# Designing a minibinder for a DUF2917 protein

The target was a DUF2917 domain-containing protein from Geobacteraceae.

Target sequence: MVDGDNFATVHIARPSGYSGCAVRMTIQLDNDDFYWLACGEHISFRVPADKQIIVSQTTSHVADHVEIDTDKGEEFFFENDCNGFACWLQEVKEARFTKLLNRCGPEIKIGY

Starting binder sequence: DYELFKLNSQKATAERIKSMLREANAAGDPEAFSDQTVREMLETLSKIRNYLVNSKKAKEPIYQEVLKVVNEALAELFKYIAAKAAKAAQ

The predicted pose of the binder on its target:
Amino acid sequence: MVDGDNFATVHIARPSGYSGCAVRMTIQLDNDDFYWLACGEHISFRVPADKQIIVSQTTSHVADHVEIDTDKGEEFFFENDCNGFACWLQEVKEARFTKLLNRCGPEIKIGY
Amino acid sequence: DYELFKLNSQKATAERIKSMLREANAAGDPEAFSDQTVREMLETLSKIRNYLVNSKKAKEPIYQEVLKVVNEALAELFKYIAAKAAKAAQ
């Protein structure tokens, strides 16, 4: 739980597509399981500001991660996707993230 | 740890794609893969390559090892695409 106004916001979109939607995807924060992310979901959650945080994806055989340094009021946007060959978790610009939302359901705010 | 697992996974993926393409190219079968599969091969190899070349650790031996496999797979992919284009022009 983040306190007061000292937080950053993380958005993750797993857009629906042709392949890769059968892959079970776990999102982790600092190596702790946080959320089971389904195809077509857009989630957002708050994290403490002024910290280094590892955002990870895991499947049964593949892990990927991005390390972020959070500042108060900052927003981070991630694409989480799979195709027939691989899965990835990638930080993206807000403009690209907005386009991904055309293939996602409504935002799911976790814990706020 | 996570980085080593990520690099090993990327290498295995690139090796699998390279092997599939080498088989198709050796057989002279430019219709072995759908257009969607070819696009996904290119997308996957491109994303791996960009990760490797843009890393602060790009010069480390393991990064160069994976990059070599990725570049070999890309060479096979472009060979496959060229053969497919030549057949379509007949």

Every structure and binding outcome here came from computation, and none was measured in an experiment.

## Around the target's Asn83 and Phe85

The first round tried R16G/T37A/E40K, and from what the model said, these changes likely diminished binding severely. In the starting binder, Arg16, Thr37 and Glu40 all rested against the target's Phe85, and Glu40 also hydrogen-bonded to target loops. Afterwards, the binder could not be placed reliably. Shrinking side chains and reversing a charge at once left the blame unassigned. The starting design remained the parent sequence, the best so far and the basis for the next round.

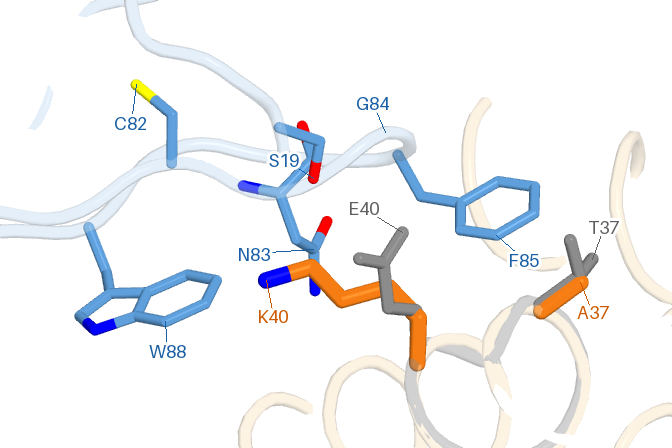
E40K and T37A are overlaid on the parent's pose near target Ser19, Asn83 and Phe85, with old side chains gray, new ones orange and target residues blue. The close-ups each come from a single predicted structure, whose polar contacts are dashed; the text follows the consensus of the predictions, so the two can differ.

Upon E40I in round two, the complex was predicted to form far less readily. The binder's Glu40 had lain against target Asn83 and Phe85 while hydrogen-bonding to Ser19 and the backbone of Gly84. An isoleucine side chain cannot make such bonds, which may be why no dependable arrangement emerged.

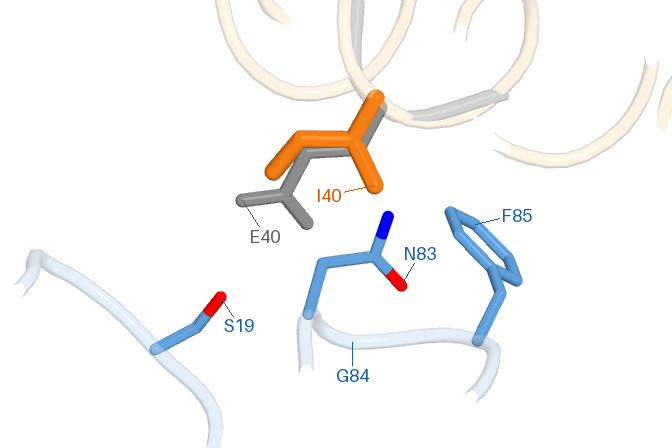
E40I is overlaid on the parent's pose beside target Ser19, Asn83, Gly84 and Phe85.

Relative to the parent sequence, K47R in round three made the modelled interaction weaker. The binder's Lys47 had leaned on target Trp88 and hydrogen-bonded to Gln90, close to the like charge of Arg96. With arginine, the binder docked differently, and the new side chain met target Thr26 and formed a salt bridge with Asp33. Keeping the charge had not kept the binding mode in this sequence.

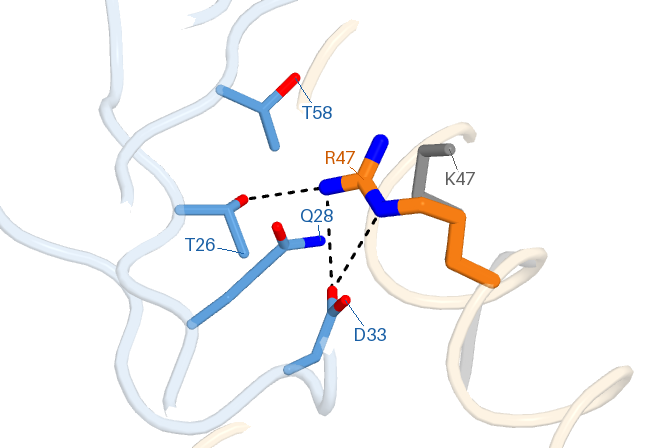
K47R appears near target Thr26 and Asp33, with the old binder laid onto the new pose.

Engineered into the parent sequence in round four, T44H greatly loosened predicted binding. The binder's Thr44 had hydrogen-bonded to target Asn83 and nestled against Phe85, whereas the histidine variant had no convincing placement. The ring was plausibly too large for a position so close to the target's loop.

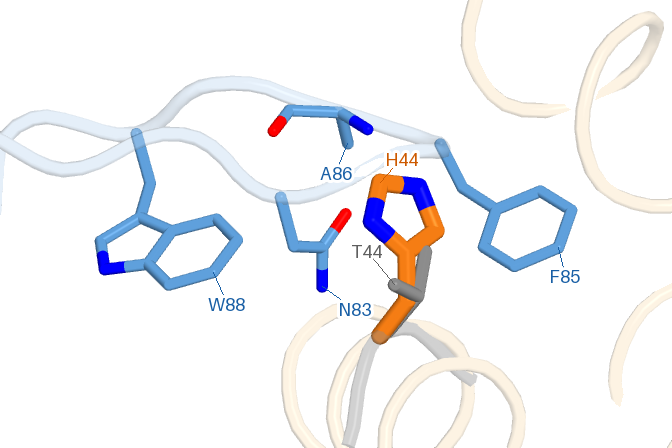
T44H is overlaid on the parent's pose among target Asn83, Phe85, Ala86 and Trp88.

Introducing E43N in round five sharply lowered the binder's computed affinity. Its Glu43 had reached from the second helix to hydrogen-bond with target Asn83 and touch Trp88. With asparagine, the model could not settle on a complex. The replacement was still polar, so the missing ingredient may have been reach or charge.

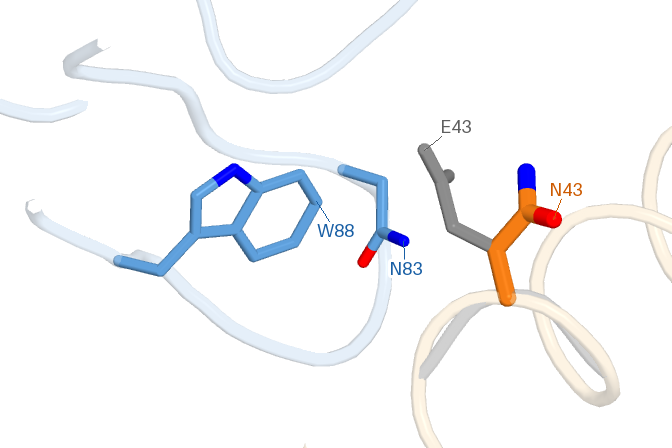
E43N is overlaid on the parent's pose beside target Asn83 and Trp88.

Round six brought D1P/Q36E/T44A, which by the model's account likely had little effect on binding. Binder position 1 had no lasting contact before or after, and position 36 lost only a glancing touch on target Tyr18. Ala44 gave up threonine's hydrogen bond and merely brushed the loop, but the binder gained contacts elsewhere, including a bond from its Glu40 backbone to target Asn83. Position 44 thus seemed to tolerate shrinking, at least in this company. The changes were not kept.

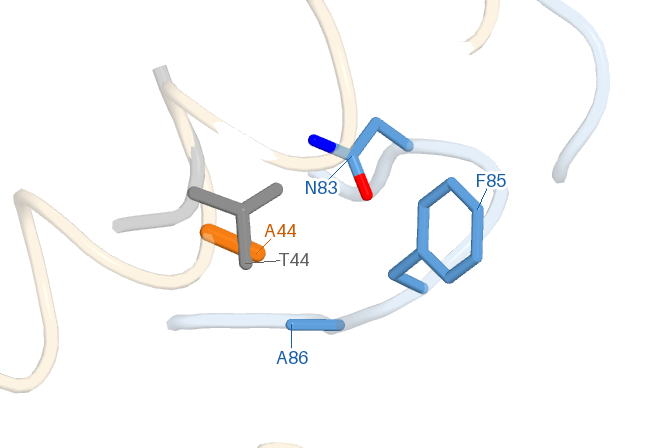
T44A is shown with target Asn83, Phe85 and Ala86.

With E43T in round seven, the modelled complex formed much less readily. The contacts of binder Glu43 with target Asn83 and Trp88 gave way to an uncertain docking. Threonine, like asparagine, is shorter than glutamate and neutral, again suggesting that polarity alone was insufficient.

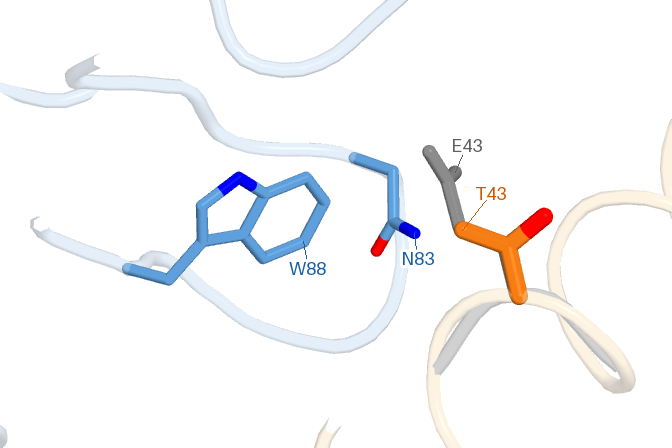
E43T is superposed on the parent's pose near target Asn83 and Trp88.

Compared with the parent sequence, I17V/E43I/T44D in round eight made the predicted interaction far weaker. The changes trimmed binder Ile17 beside target Phe85 and replaced the side chains that had hydrogen-bonded to target Asn83, leaving no trustworthy structure. Losing Glu43 might have been enough, though an aspartate beside the phenyl ring could have added to the cost.

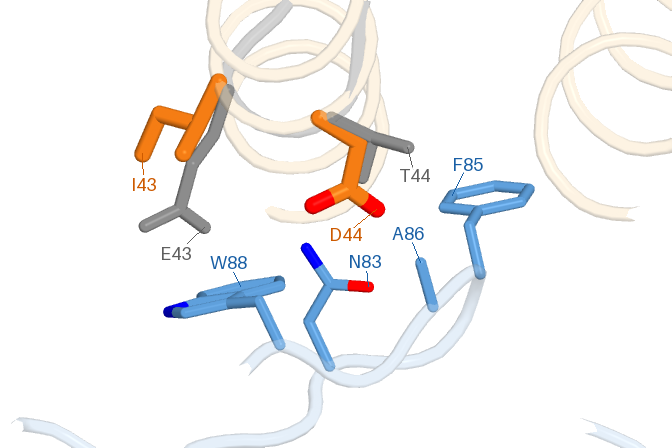
T44D and E43I are overlaid on the parent's pose near target Asn83, Phe85 and Trp88.

## The target's strands and their neighboring loops

Built into the parent sequence in round nine, E3K/S9F/K47Y roughly preserved computed binding. On the binder's first helix, faint contacts became substantial: Lys3 lay against target His65 and paired with Glu67, while Phe9 covered target His61 and Val62. Binder Tyr47 stayed on Trp88 but hydrogen-bonded to target Asp64 instead of Gln90. The added contacts brought no evident gain, and the changes were left behind.

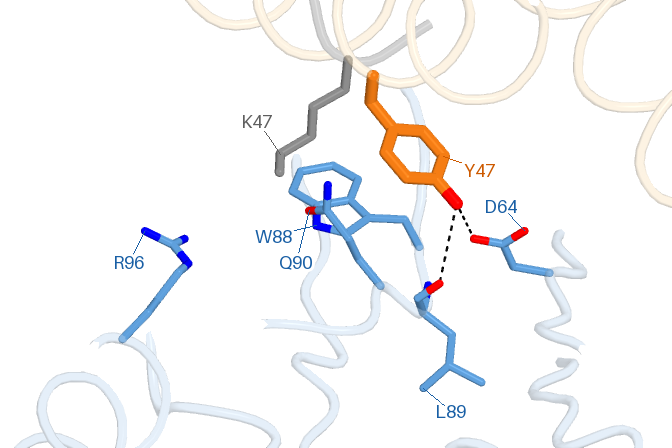
K47Y is shown with target Asp64, Trp88, Gln90 and Arg96.

Introducing E40K alone in round ten drastically lowered predicted affinity. Binder Glu40 had hydrogen-bonded to target Ser19 and the Gly84 backbone, and with lysine no reliable complex remained. Lysine's ammonium group cannot accept hydrogen bonds as a carboxylate does, a likely source of trouble. This change could have accounted for round one, although that did not clear its companions.

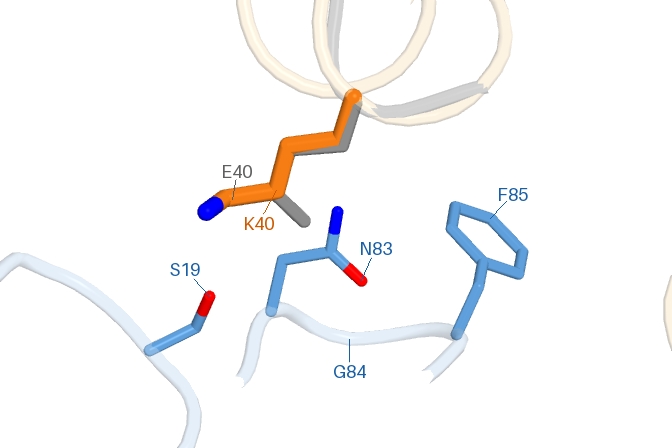
E40K is overlaid on the parent's pose beside target Ser19, Asn83, Gly84 and Phe85.

According to the model, Y2N/T13I in round eleven likely enhanced binding. Binder Asn2 kept the hydrogen bond that tyrosine had made to target Asn31, but now rested on His65, as did binder Glu3 and Lys6. Ile13 leaned on target Ala86 where threonine had touched Phe85, and binder Glu43 lost its contact with Trp88. A nonpolar side chain by the loop may have helped, as may the closer fit around His65, but neither change was tested alone. This variant became the parent sequence.

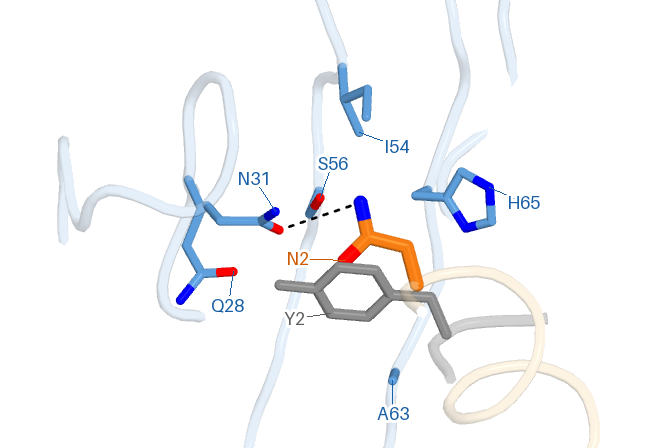
Y2N is shown with target Asn31, Ile54, Ser56 and His65.

Upon K6S/I13L/E40T in round twelve, the complex was expected to form far less readily. The changes removed binder Lys6, the salt-bridge partner of target Asp64, reshaped the side chain against target Ala86, and shortened the one bonded to the Gly84 backbone. The binder's position became uncertain. Earlier rounds made E40T the natural suspect, without isolating it here.

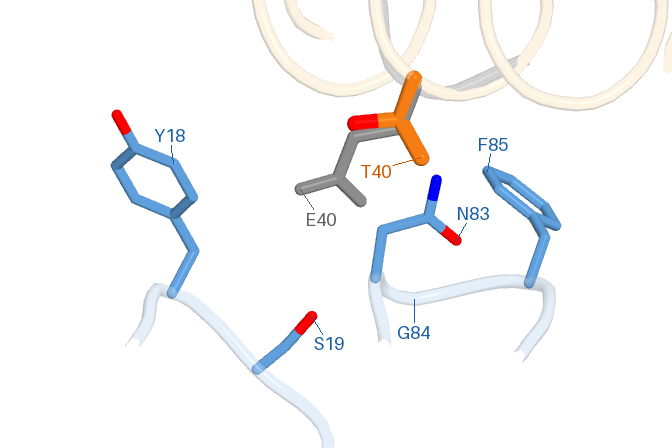
E40T is superposed on the parent's pose near target Asn83, Gly84 and Phe85.

Relative to the parent sequence, E40N in round thirteen made the computed interaction much weaker. Binder Glu40 had still lain along target Asn83 and Phe85 and bonded to Gly84, while asparagine yielded no credible docking. Nonpolar, positive and neutral polar replacements had now all fared badly, suggesting that this loop called for glutamate's combination of length and carboxylate.

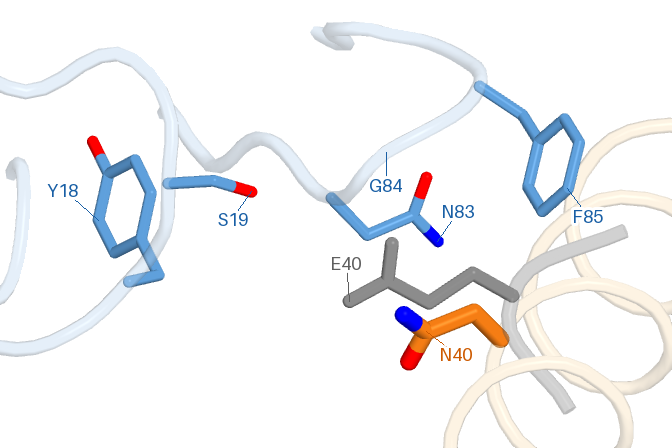
E40N is shown with target Ser19, Asn83, Gly84 and Phe85.

Engineered into the parent sequence in round fourteen, E3T/I13W/T37V loosened predicted binding. Binder Thr3 lost glutamate's hydrogen bond to target His65 and hardly reached that residue, while Val37 maintained the contact with target Phe85. Trp13 spread across target Val62 and Ala86 and bonded to the Phe85 backbone. Its broader footprint may have come with crowding, or been outweighed by the other changes.

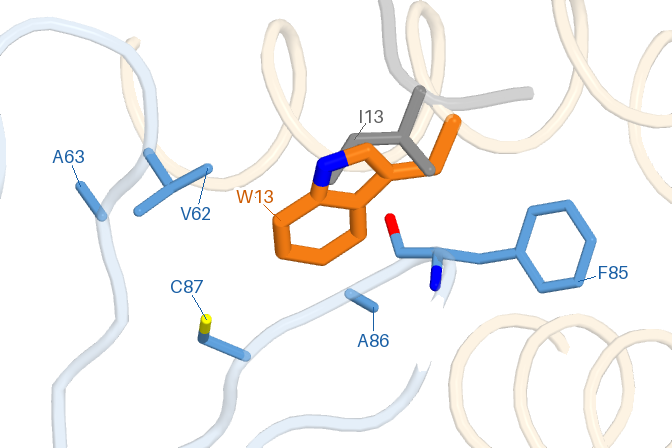
I13W is shown with target Val62, Phe85 and Ala86.

## Beside the target's Trp88

Introducing K47R into the current binder in round fifteen raised its predicted affinity. In this parent, Lys47 had simply rested on target Trp88. Arginine kept that contact and added a salt bridge to target Asp81 and a hydrogen bond to Gln90, while binder Ser9 engaged target His61, Val62 and Ala63. The broad guanidinium group seemed well suited to linking polar partners beside an aromatic ring. The same change had accompanied a different docking in round three, so its value apparently depended on Y2N/T13I being present. It was carried forward.

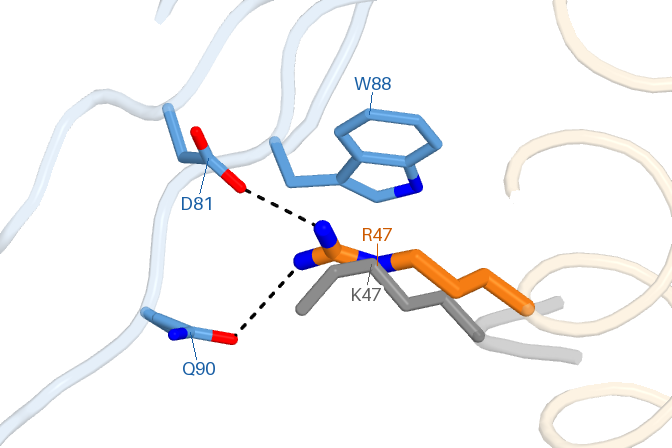
K47R is shown with target Asp81, Trp88 and Gln90.

From what the model said, R47I in round sixteen likely diminished binding. Isoleucine still touched target Trp88 but offered nothing to Asp81 or Gln90. Despite some gains elsewhere, binder Asn2 and Ser9 also lost their hydrogen bonds to target Asn31 and His61. Covering the tryptophan appeared to be only part of arginine's contribution, and Arg47 stayed.

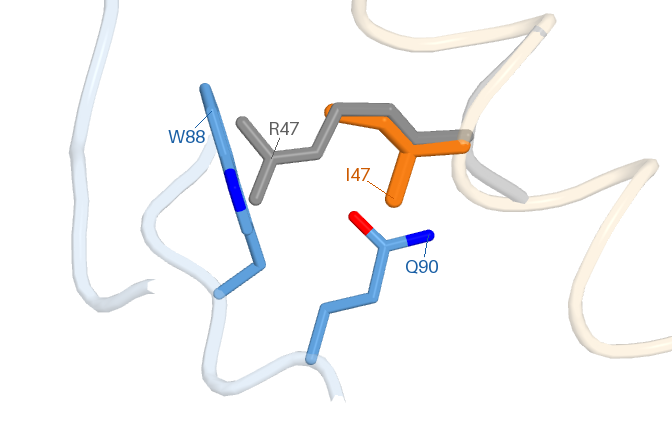
R47I appears near target Trp88 and Gln90, with the old binder laid onto the new pose.

## The helix faces around target Phe85 and His65

With I17E in round seventeen, the predicted complex formed far less readily. Binder position 17 touched target Phe85 both before and after, but the binder shifted, and its Ser9 lost hold of target His61, Val62 and Ala63. A charged group was probably costly in the largely nonpolar pocket that received the phenyl ring.

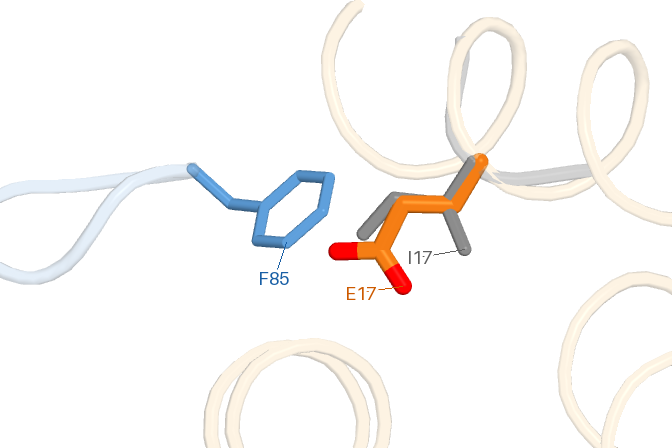
I17E appears beside target Phe85, with the old binder laid onto the new pose.

Against the parent sequence, N2H/T37W/M41Y in round eighteen made the modelled interaction much weaker. Binder His2 retained the contacts with target Asn31 and His65 and added a hydrogen bond through its own backbone. Trp37 and Tyr41 both met target Phe85, as their predecessors had, but binder Thr44 no longer did. The large rings may have overfilled the pocket, though the contacts alone hardly explained so large a drop.

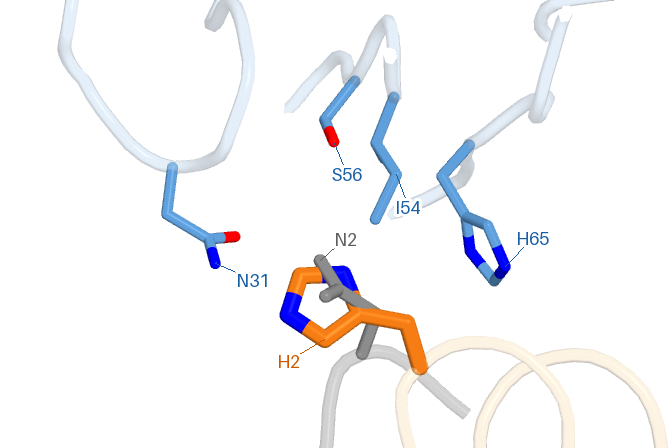
N2H is shown with target Asn31, Ile54, Ser56 and His65.

Built into the parent sequence in round nineteen, F5L/R16Q/Q36L tightened predicted binding. All three binder positions only skimmed the target, before and after. Leu5 remained by target Ala63, Gln16 brushed Phe85 but no longer Gly84, and Leu36 grazed Tyr18 instead of Ser19. Elsewhere, binder Ala12 came to rest on target His61. These small differences did not clearly explain the gain or single out a change, and all three were kept.

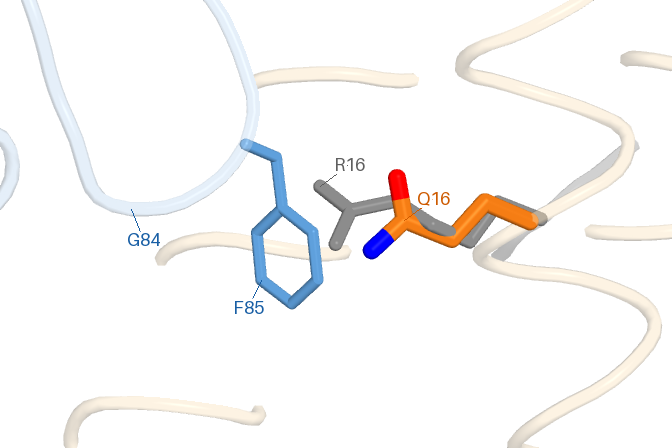
R16Q is shown with target Gly84 and Phe85.

## The whole interface

The best design overall carried Y2N/F5L/T13I/R16Q/Q36L/K47R. Its interface was modelled with confidence, and its predicted binding was far better than that of the start.

Final binder sequence: DNELLKLNSQKAIAEQIKSMLREANAAGDPEAFSDLTVREMLETLSRIRNYLVNSKKAKEPIYQEVLKVVNEALAELFKYIAAKAAKAAQ

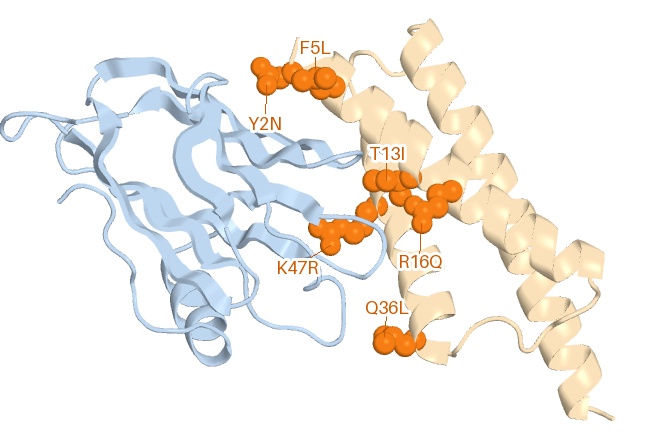
The final complex is shown with the target pale blue, the binder pale orange and the side chains that differ from the start as orange spheres.

So what did this target want from a binder? The predictions favored an uncharged, largely nonpolar pocket for its Phe85, built from binder Ile13, Ile17, Met20, Thr37, Met41 and Thr44. Position 44 seemed best kept small. Beside that pocket, they favored glutamate at binder position 40, reaching the target's Gly84 backbone and Ser19, and at position 43, reaching its Asn83.

Once Asn2 and Ile13 were present, the predictions preferred arginine at binder position 47, lying on target Trp88 between Asp81 and Gln90. Along the first helix, the favored design used polar side chains: Asn2 against target Asn31 and His65, a positive Lys6 against Asp64, and Ser9 against the backbone of His61 and Ala63. None of those three was tested alone.

The predictions argued against replacing binder Glu40 or Glu43, putting a negative charge at 17, putting histidine at 44, or leaving 47 purely nonpolar. Large aromatic side chains at 13, 37 and 41 also looked unfavorable, although that warning rested only on changes made in combination.